# Fitting a nanobody to NADH-quinone oxidoreductase subunit C

A site that mixes large nonpolar side chains with charged ones poses a double problem: a binder has to cover the greasy surface while leaving each polar group a partner or access to water. This site on NADH-quinone oxidoreductase subunit C from Bacillaceae set tryptophans and leucines beside glutamate, histidine and arginine.

Target sequence: MSEHLLNLVKETIQNQHGEEAVEEADMNFEKPFITIWSEHWTHSLAETLRDGDEFRFDFLSCLTGVDYEEHMEVVYNFYSFPHDQYLYLKVKTPRTSPSVISVQPLWKTANWHEREAYDLLGINFSGHPNLKRILLQDEWEGHPLRKDYVTDKKAMGLE

Starting nanobody (VHH): QVQLQESGGGLVQPGGSLRLSCAASGSSSPPDYMGWYRQVPGKERELVATILSSGITIFADSARGRFTISRGNAKNTVYLQMNNLKPEDTAVYYCWSLWRDSDGEKTWGQGTQVTVSS

Here is the predicted structure of the unmutated complex.
Amino acid sequence: MSEHLLNLVKETIQNQHGEEAVEEADMNFEKPFITIWSEHWTHSLAETLRDGDEFRFDFLSCLTGVDYEEHMEVVYNFYSFPHDQYLYLKVKTPRTSPSVISVQPLWKTANWHEREAYDLLGINFSGHPNLKRILLQDEWEGHPLRKDYVTDKKAMGLE
Amino acid sequence: QVQLQESGGGLVQPGGSLRLSCAASGSSSPPDYMGWYRQVPGKERELVATILSSGITIFADSARGRFTISRGNAKNTVYLQMNNLKPEDTAVYYCWSLWRDSDGEKTWGQGTQVTVSS
Repeated sequence: MSEHLLNLVKETIQNQHGEEAVEEADMNFEKPFITIWSEHWTHSLAETLRDGDEFRFDFLSCLTGVDYEEHMEVVYNFYSFPHDQYLYLKVKTPRTSPSVISVQPLWKTANWHEREAYDLLGINFSGHPNLKRILLQDEWEGHPLRKDYVTDKKAMGLE
Repeated sequence: QVQLQESGGGLVQPGGSLRLSCAASGSSSPPDYMGWYRQVPGKERELVATILSSGITIFADSARGRFTISRGNAKNTVYLQMNNLKPEDTAVYYCWSLWRDSDGEKTWGQGTQVTVSS
């Protein structure tokens, strides 16, 4: 059942964005994972995942930014109450000027989770209605959860 | 209704220490984030320290190395241990908290005065 979902999501992405759009499609403890680049994470694909009859991912349980040094990711944990199914979506973005779409219009709980990732990691969320820092002051220099944060402050003489 | 109660402020000599506490009450779950701001009269509030639910801590440069922040999650409390206090640390210290299922709005305490003077 979960492998069927994995294949269906993979095919949906490939139908919208081409066969090369899916970087990784795999199962972890019976939960499907799919990895794509940010250029393939579109509002249309997000709508399909939320509203498509086969998907119905009406619940976003987690939205997290991750710094992998060579790139950044936004990881989405989706759940469908109607279908009792899970999807983990990993969206890769370049570390330089990292950006993904905002999904706040589709999952309102994303609003401040996107602000959290922006604040702490510096990932832009295009289309967010109020993308500003939520934990740190607006004038705060840098993004504390980046792996190079302390190094940048030392190099700039800010210690 | 959620309320934050600060304690531990007071008068201390330069080089001394104080431990501030803040307890959140009136909610069924602990806050996801807690932290401290301070305000010197005539200036804007400034961040002192924040602690994430993961335990990661973030400090303003003025506090780094002298202050520590910790959290007793089971008690809905946050602590600020302030060591080697200096006259420039004199301010009203405000506790704040934030829940992930809120609309991004911090809850603030009433503040506690810290005065560093000989």

Numbering ran sequentially along each chain, with no antibody scheme. All structures and shifts in binding were computed, and none was checked by experiment.

In the starting model, the binder's CDR3 loop lay against target W112, H113 and E116, while its CDR2 met target L120, P144 and L145. Its framework covered target Q137 and W140. Each mutant was made from, and compared with, the best design so far, called the template. Mutations always refer to the binder.

## I58V/G104L

I58 in CDR2 rested on target L136, W140 and P144, while G104 in CDR3 grazed target W112, R115 and I134. The mutant was inferior by the score and was dropped. V58 lost L136, and L104 settled against W112. The shorter valine may have underfilled a nonpolar patch, though neither mutation was tested alone.

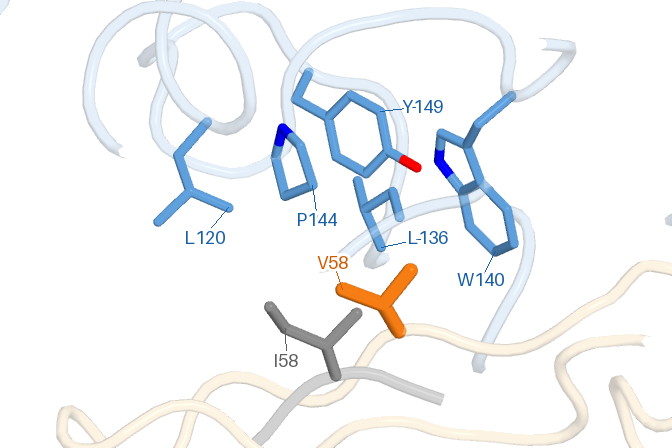
I58V is shown near target L120, L136, W140, P144 and Y149, with the old side chain gray, the new one orange and the target's residues blue. The close-ups each come from a single predicted structure, whose polar contacts are dashed; some don't hold up in repeat predictions, and the text doesn't count them.

## Y33H/R100M

Y33 in CDR1 touched target W112 and L135 and hydrogen-bonded to E116. R100 in CDR3 lay against target W112 and H113, hydrogen-bonding to both, and formed a salt bridge with E116. The pair was predicted to boost binding, and this mutant became the template.

H33 kept the E116 bond and the L135 contact. M100 gave up the salt bridge and the H113 bond, but retained the backbone bond to W112 and lay across W112, H113 and E116. Binder L98 also reached target L135. A flexible, nonpolar chain may have suited this surface better than a charge, or the smaller ring at 33 may have eased packing.

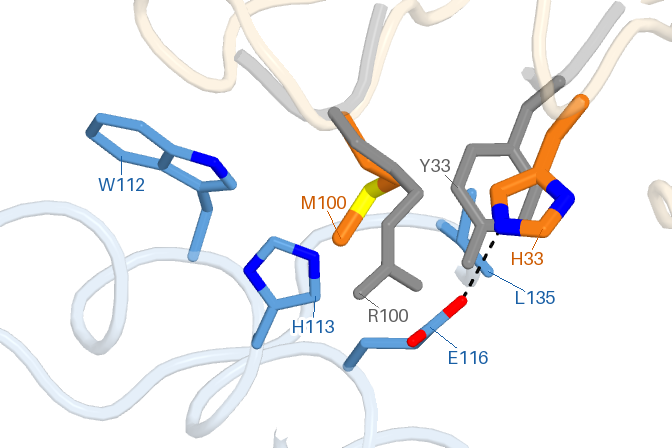
Y33H and R100M are shown with target W112, H113, E116 and L135.

## M100V/D103W/K106Y

M100 spanned target W112, H113 and E116, and D103 skimmed W112. K106 touched target L135 and hydrogen-bonded to the backbone of I134 and L135. The mutant was far inferior by the score. It could not be placed reliably on the target, so no contacts explained the loss.

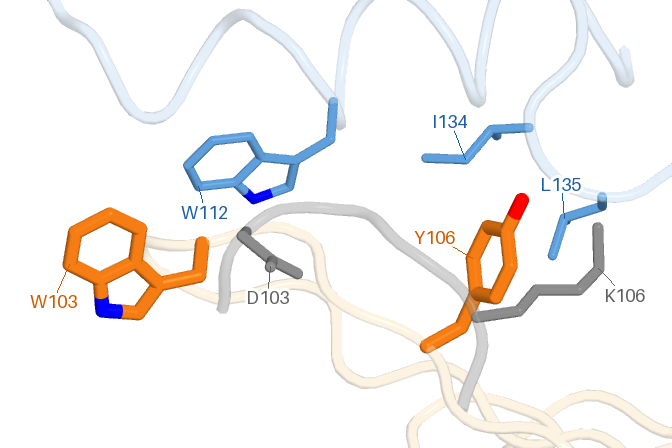
K106Y and D103W are overlaid on the template's pose beside target W112, I134 and L135.

## M100F/S102D

Near M100 and its patch of target W112, H113 and E116, binder S102 only brushed W112. These mutations were expected to hurt binding. F100 still met W112 and H113 but lost E116 and the backbone bond, while D102 made only glancing contacts. Binder R45, L52 and L98 also lost contacts, suggesting that the rigid ring or the new charge had shifted the binder.

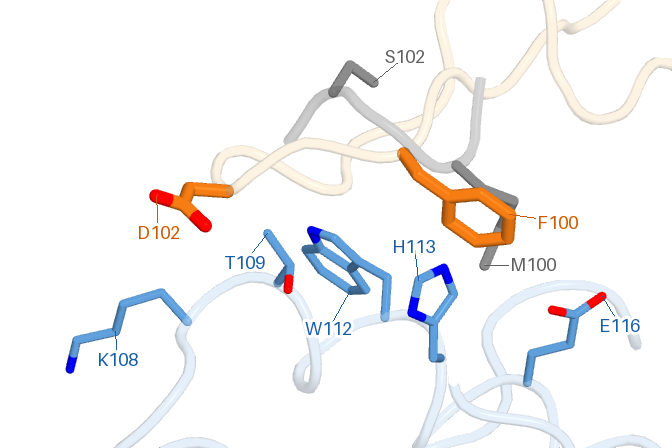
M100F and S102D appear with target K108, T109, W112, H113 and E116.

## L52I/I58T/L98Y

L52 contacted target L120 and L145, I58 covered target L136, W140 and P144, and L98 met target I134 and L135. The combination was predicted to diminish binding greatly. No dependable complex emerged. Reshaping several nonpolar contacts at once may have spoiled the fit, but the blame could not be assigned.

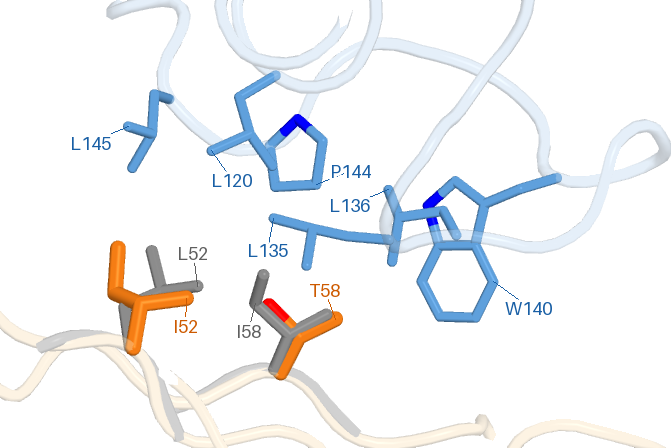
I58T and L52I are overlaid on the template's pose among target L120, L135, L136, W140, P144 and L145.

## S102L/K106V

S102 lay at the edge of target W112, and K106 bonded to the backbone of target I134 and L135. By the score, this mutant was far inferior, and its placement was uncertain. Valine's side chain cannot donate lysine's hydrogen bonds, a plausible cost, although bulk at 102 may also have mattered.

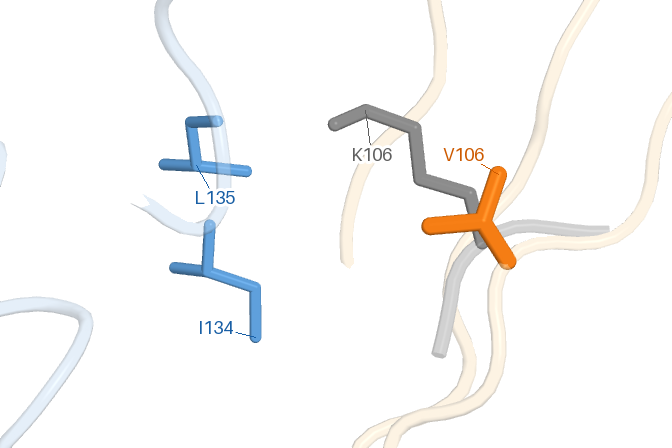
K106V is shown beside target I134 and L135.

## M100N/K106Y

M100 covered target W112, H113 and E116, while K106 engaged target I134 and L135. The pair was predicted to diminish binding. N100 gained a hydrogen bond to H113 but left E116. Y106 kept a bond to the I134 backbone but left L135, as did binder L98. The new polar contact apparently did not repay the lost packing.

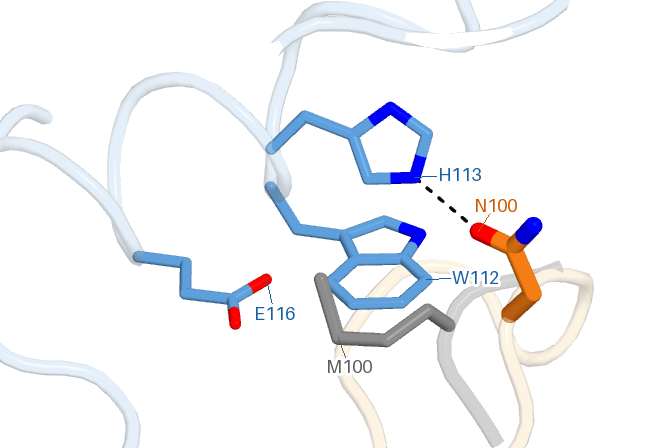
M100N appears with target W112, H113 and E116.

## F59L/M100A

F59 in CDR2 made only light contact with target W140, whereas M100 stretched over target W112, H113 and E116. This mutant proved inferior by the score. L59 remained peripheral, and A100 held only W112. Alanine was probably too short to cover the patch.

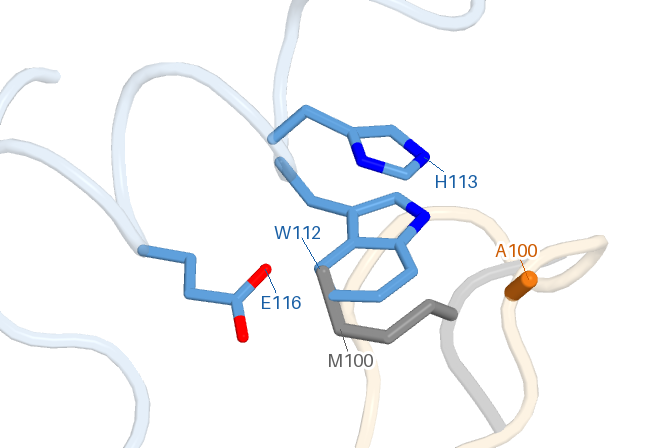
M100A is drawn against target W112, H113 and E116.

## L52F/S102M

L52 sat against target L120 and L145, and S102 grazed target W112. The mutations were expected to hurt binding, so the template still carried only Y33H/R100M. F52 kept L120 but traded L145 for target L135 and P144, while M102 added nothing. Binder R45 lost its backbone bond to target Q137, perhaps because the larger ring displaced the framework.

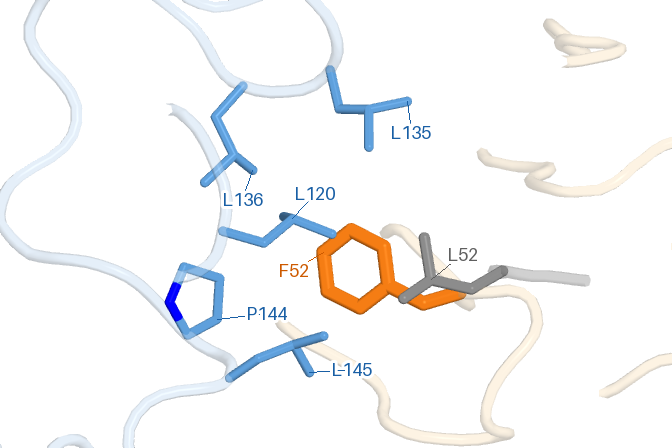
L52F is shown among target L120, L135, L136, P144 and L145.

## I58F/L98I/K106P

I58 lay on target L136, W140 and P144, while L98 and K106 both engaged target I134 and L135. These changes were predicted to diminish binding sharply, and gave no trustworthy model of the complex. Proline removed lysine's donor group and may have distorted CDR3, but either accompanying mutation could also have been responsible.

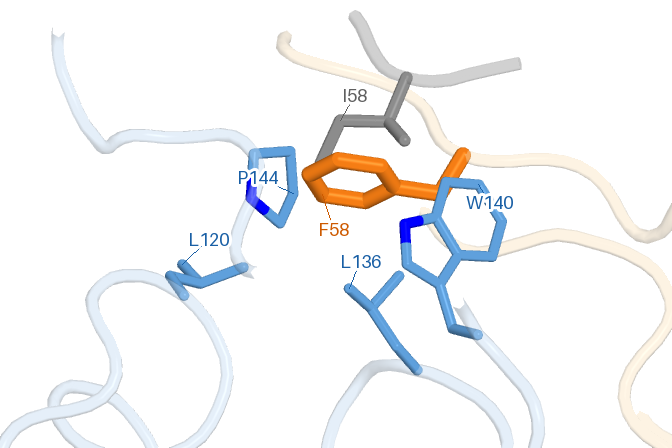
I58F appears with target L120, L136, W140 and P144.

## S28I/F59Y/S102G

S28 in CDR1 had no consistent contact with the target, F59 skimmed target W140, and S102 skimmed target W112. The mutant was superior by the score, and all three mutations entered the template.

I28 and Y59 stayed as peripheral as their predecessors. G102 formed a backbone hydrogen bond to W112, while binder L98 lost target L135. Glycine permits backbone angles that other residues resist, which may have let the loop settle, although its contribution was not isolated.

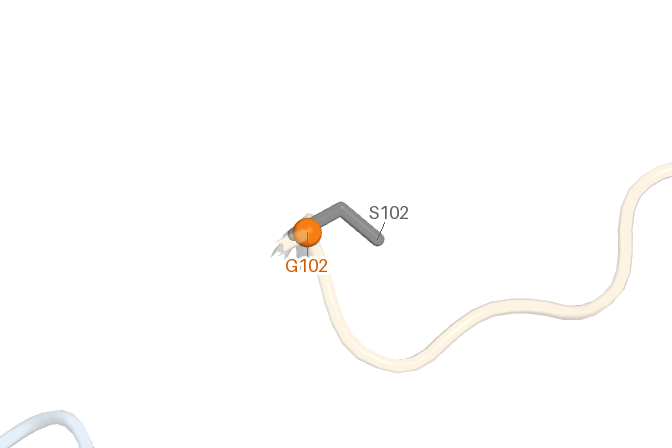
S102G is shown with no target residue near enough to be drawn.

## I56T/G104I

I56 in CDR2 rested on target L145, and G104 lightly touched target W112, R115 and I134. This pair was expected to help binding and was carried into the template.

T56 only grazed L145, and I104 only grazed W112. The gains lay nearby: binder L98 and E105 both came against W112, and E105 formed a salt bridge with R115. In exchange, binder L47 lost target L136 and binder K106 lost target L135. The benefit was probably indirect, perhaps through a repositioned CDR3.

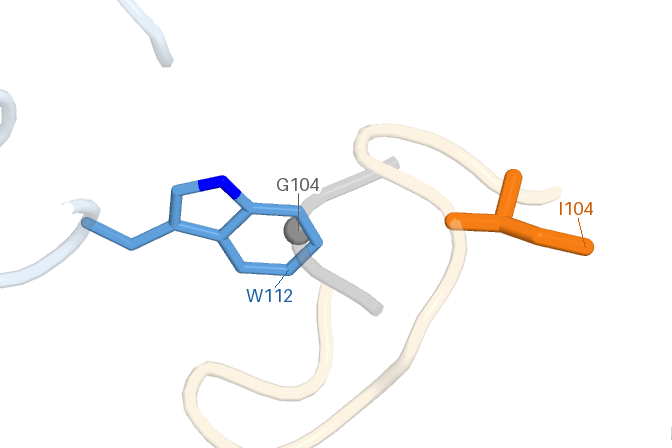
G104I is shown near target W112, with the old binder overlaid on the new pose.

## H33N/Y59V/D103M

H33 hydrogen-bonded to target E116 and touched target L135, while Y59 and D103 brushed target W140 and W112, respectively. The mutant was far inferior by the score, with no reliable binding geometry. Since H33 had the only substantial contacts among these residues, its replacement was a reasonable but unproven suspect.

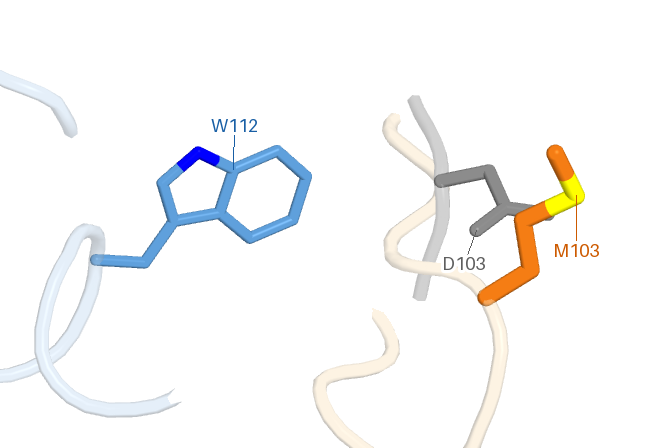
D103M is overlaid on the template's pose next to target W112.

## I58L/G102L/D103G

In this template, I58 contacted target W140 and P144, and both G102 and D103 merely skimmed target W112. The mutations were expected to hurt binding badly. L58 lost W140, as did binder A60, and L102 had no lasting contact. Binder L98 also left W112. New contacts from binder L47 to target L136 and from binder D101 to target H113 apparently could not offset poorer coverage of both tryptophans.

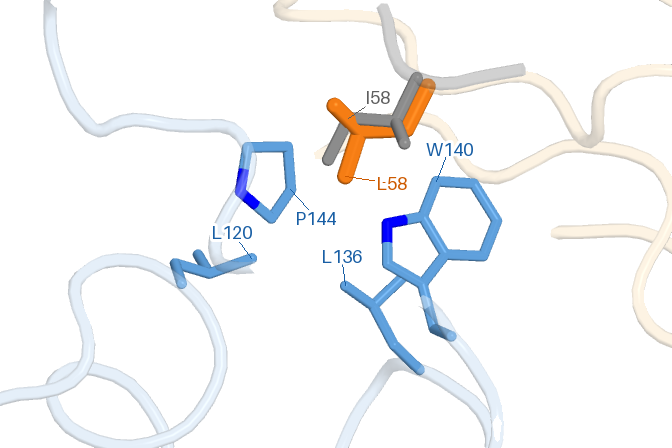
I58L is drawn with target L120, L136, W140 and P144.

## I58L/M100I

I58 lay against target W140 and P144, and M100 against target W112, H113 and E116. The mutant was inferior by the score, and the template stood. I100 kept methionine's partners, and binder D101 bonded to H113, but L58 and A60 again lost W140. That repetition suggested that isoleucine's branching at 58 fitted the tryptophan better than that of its isomer, leucine.

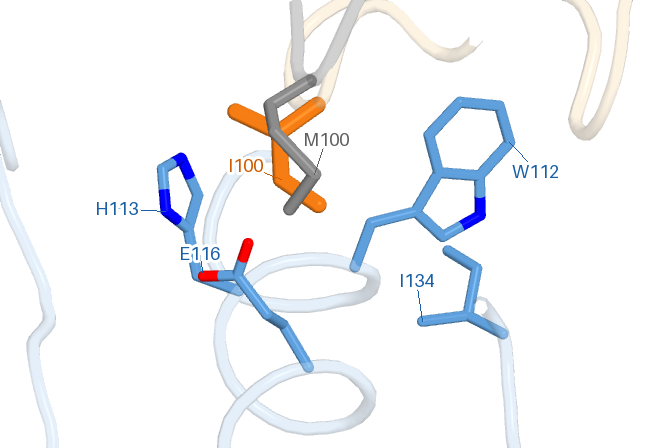
M100I appears with target W112, H113, E116 and I134.

## The resulting design

The best design carried S28I/Y33H/I56T/F59Y/R100M/S102G/G104I. It was far superior to the start by the score, and its interface was predicted with confidence.

Final sequence: QVQLQESGGGLVQPGGSLRLSCAASGSISPPDHMGWYRQVPGKERELVATILSSGTTIYADSARGRFTISRGNAKNTVYLQMNNLKPEDTAVYYCWSLWMDGDIEKTWGQGTQVTVSS

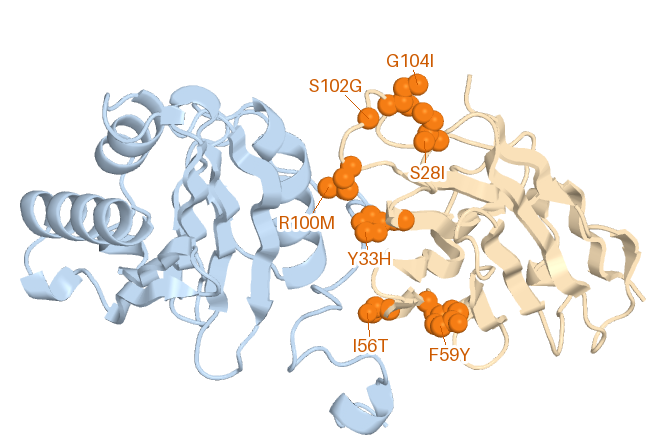
The whole complex is shown with the target pale blue, the binder pale orange and the side chains that differ from the start as orange spheres.

## What this target wanted from a binder

The predictions favored well-fitted nonpolar side chains on the target's tryptophans: binder M100 and L98 on W112, and binder I58, L47 and A60 on W140. Binder W96, L98 and H33 covered target L135.

Polar partners completed the modelled interface. Binder H33 hydrogen-bonded to target E116, the acidic E105 paired with target R115, and K106 donated a hydrogen bond to the backbone of target I134. Framework Y37, R45 and L47 held target Q137, though these positions were never varied.

The predictions disfavored every mutant that replaced I58, M100 or K106, as well as those altering L52, L98 or H33. At 102, glycine appeared in an improved design, whereas aspartate, leucine and methionine appeared only in inferior ones. Because mutations always came in groups, these preferences remained inferences. Once H33 and M100 were in place, the predictions favored keeping the central contacts and adjusting the loop residues around them.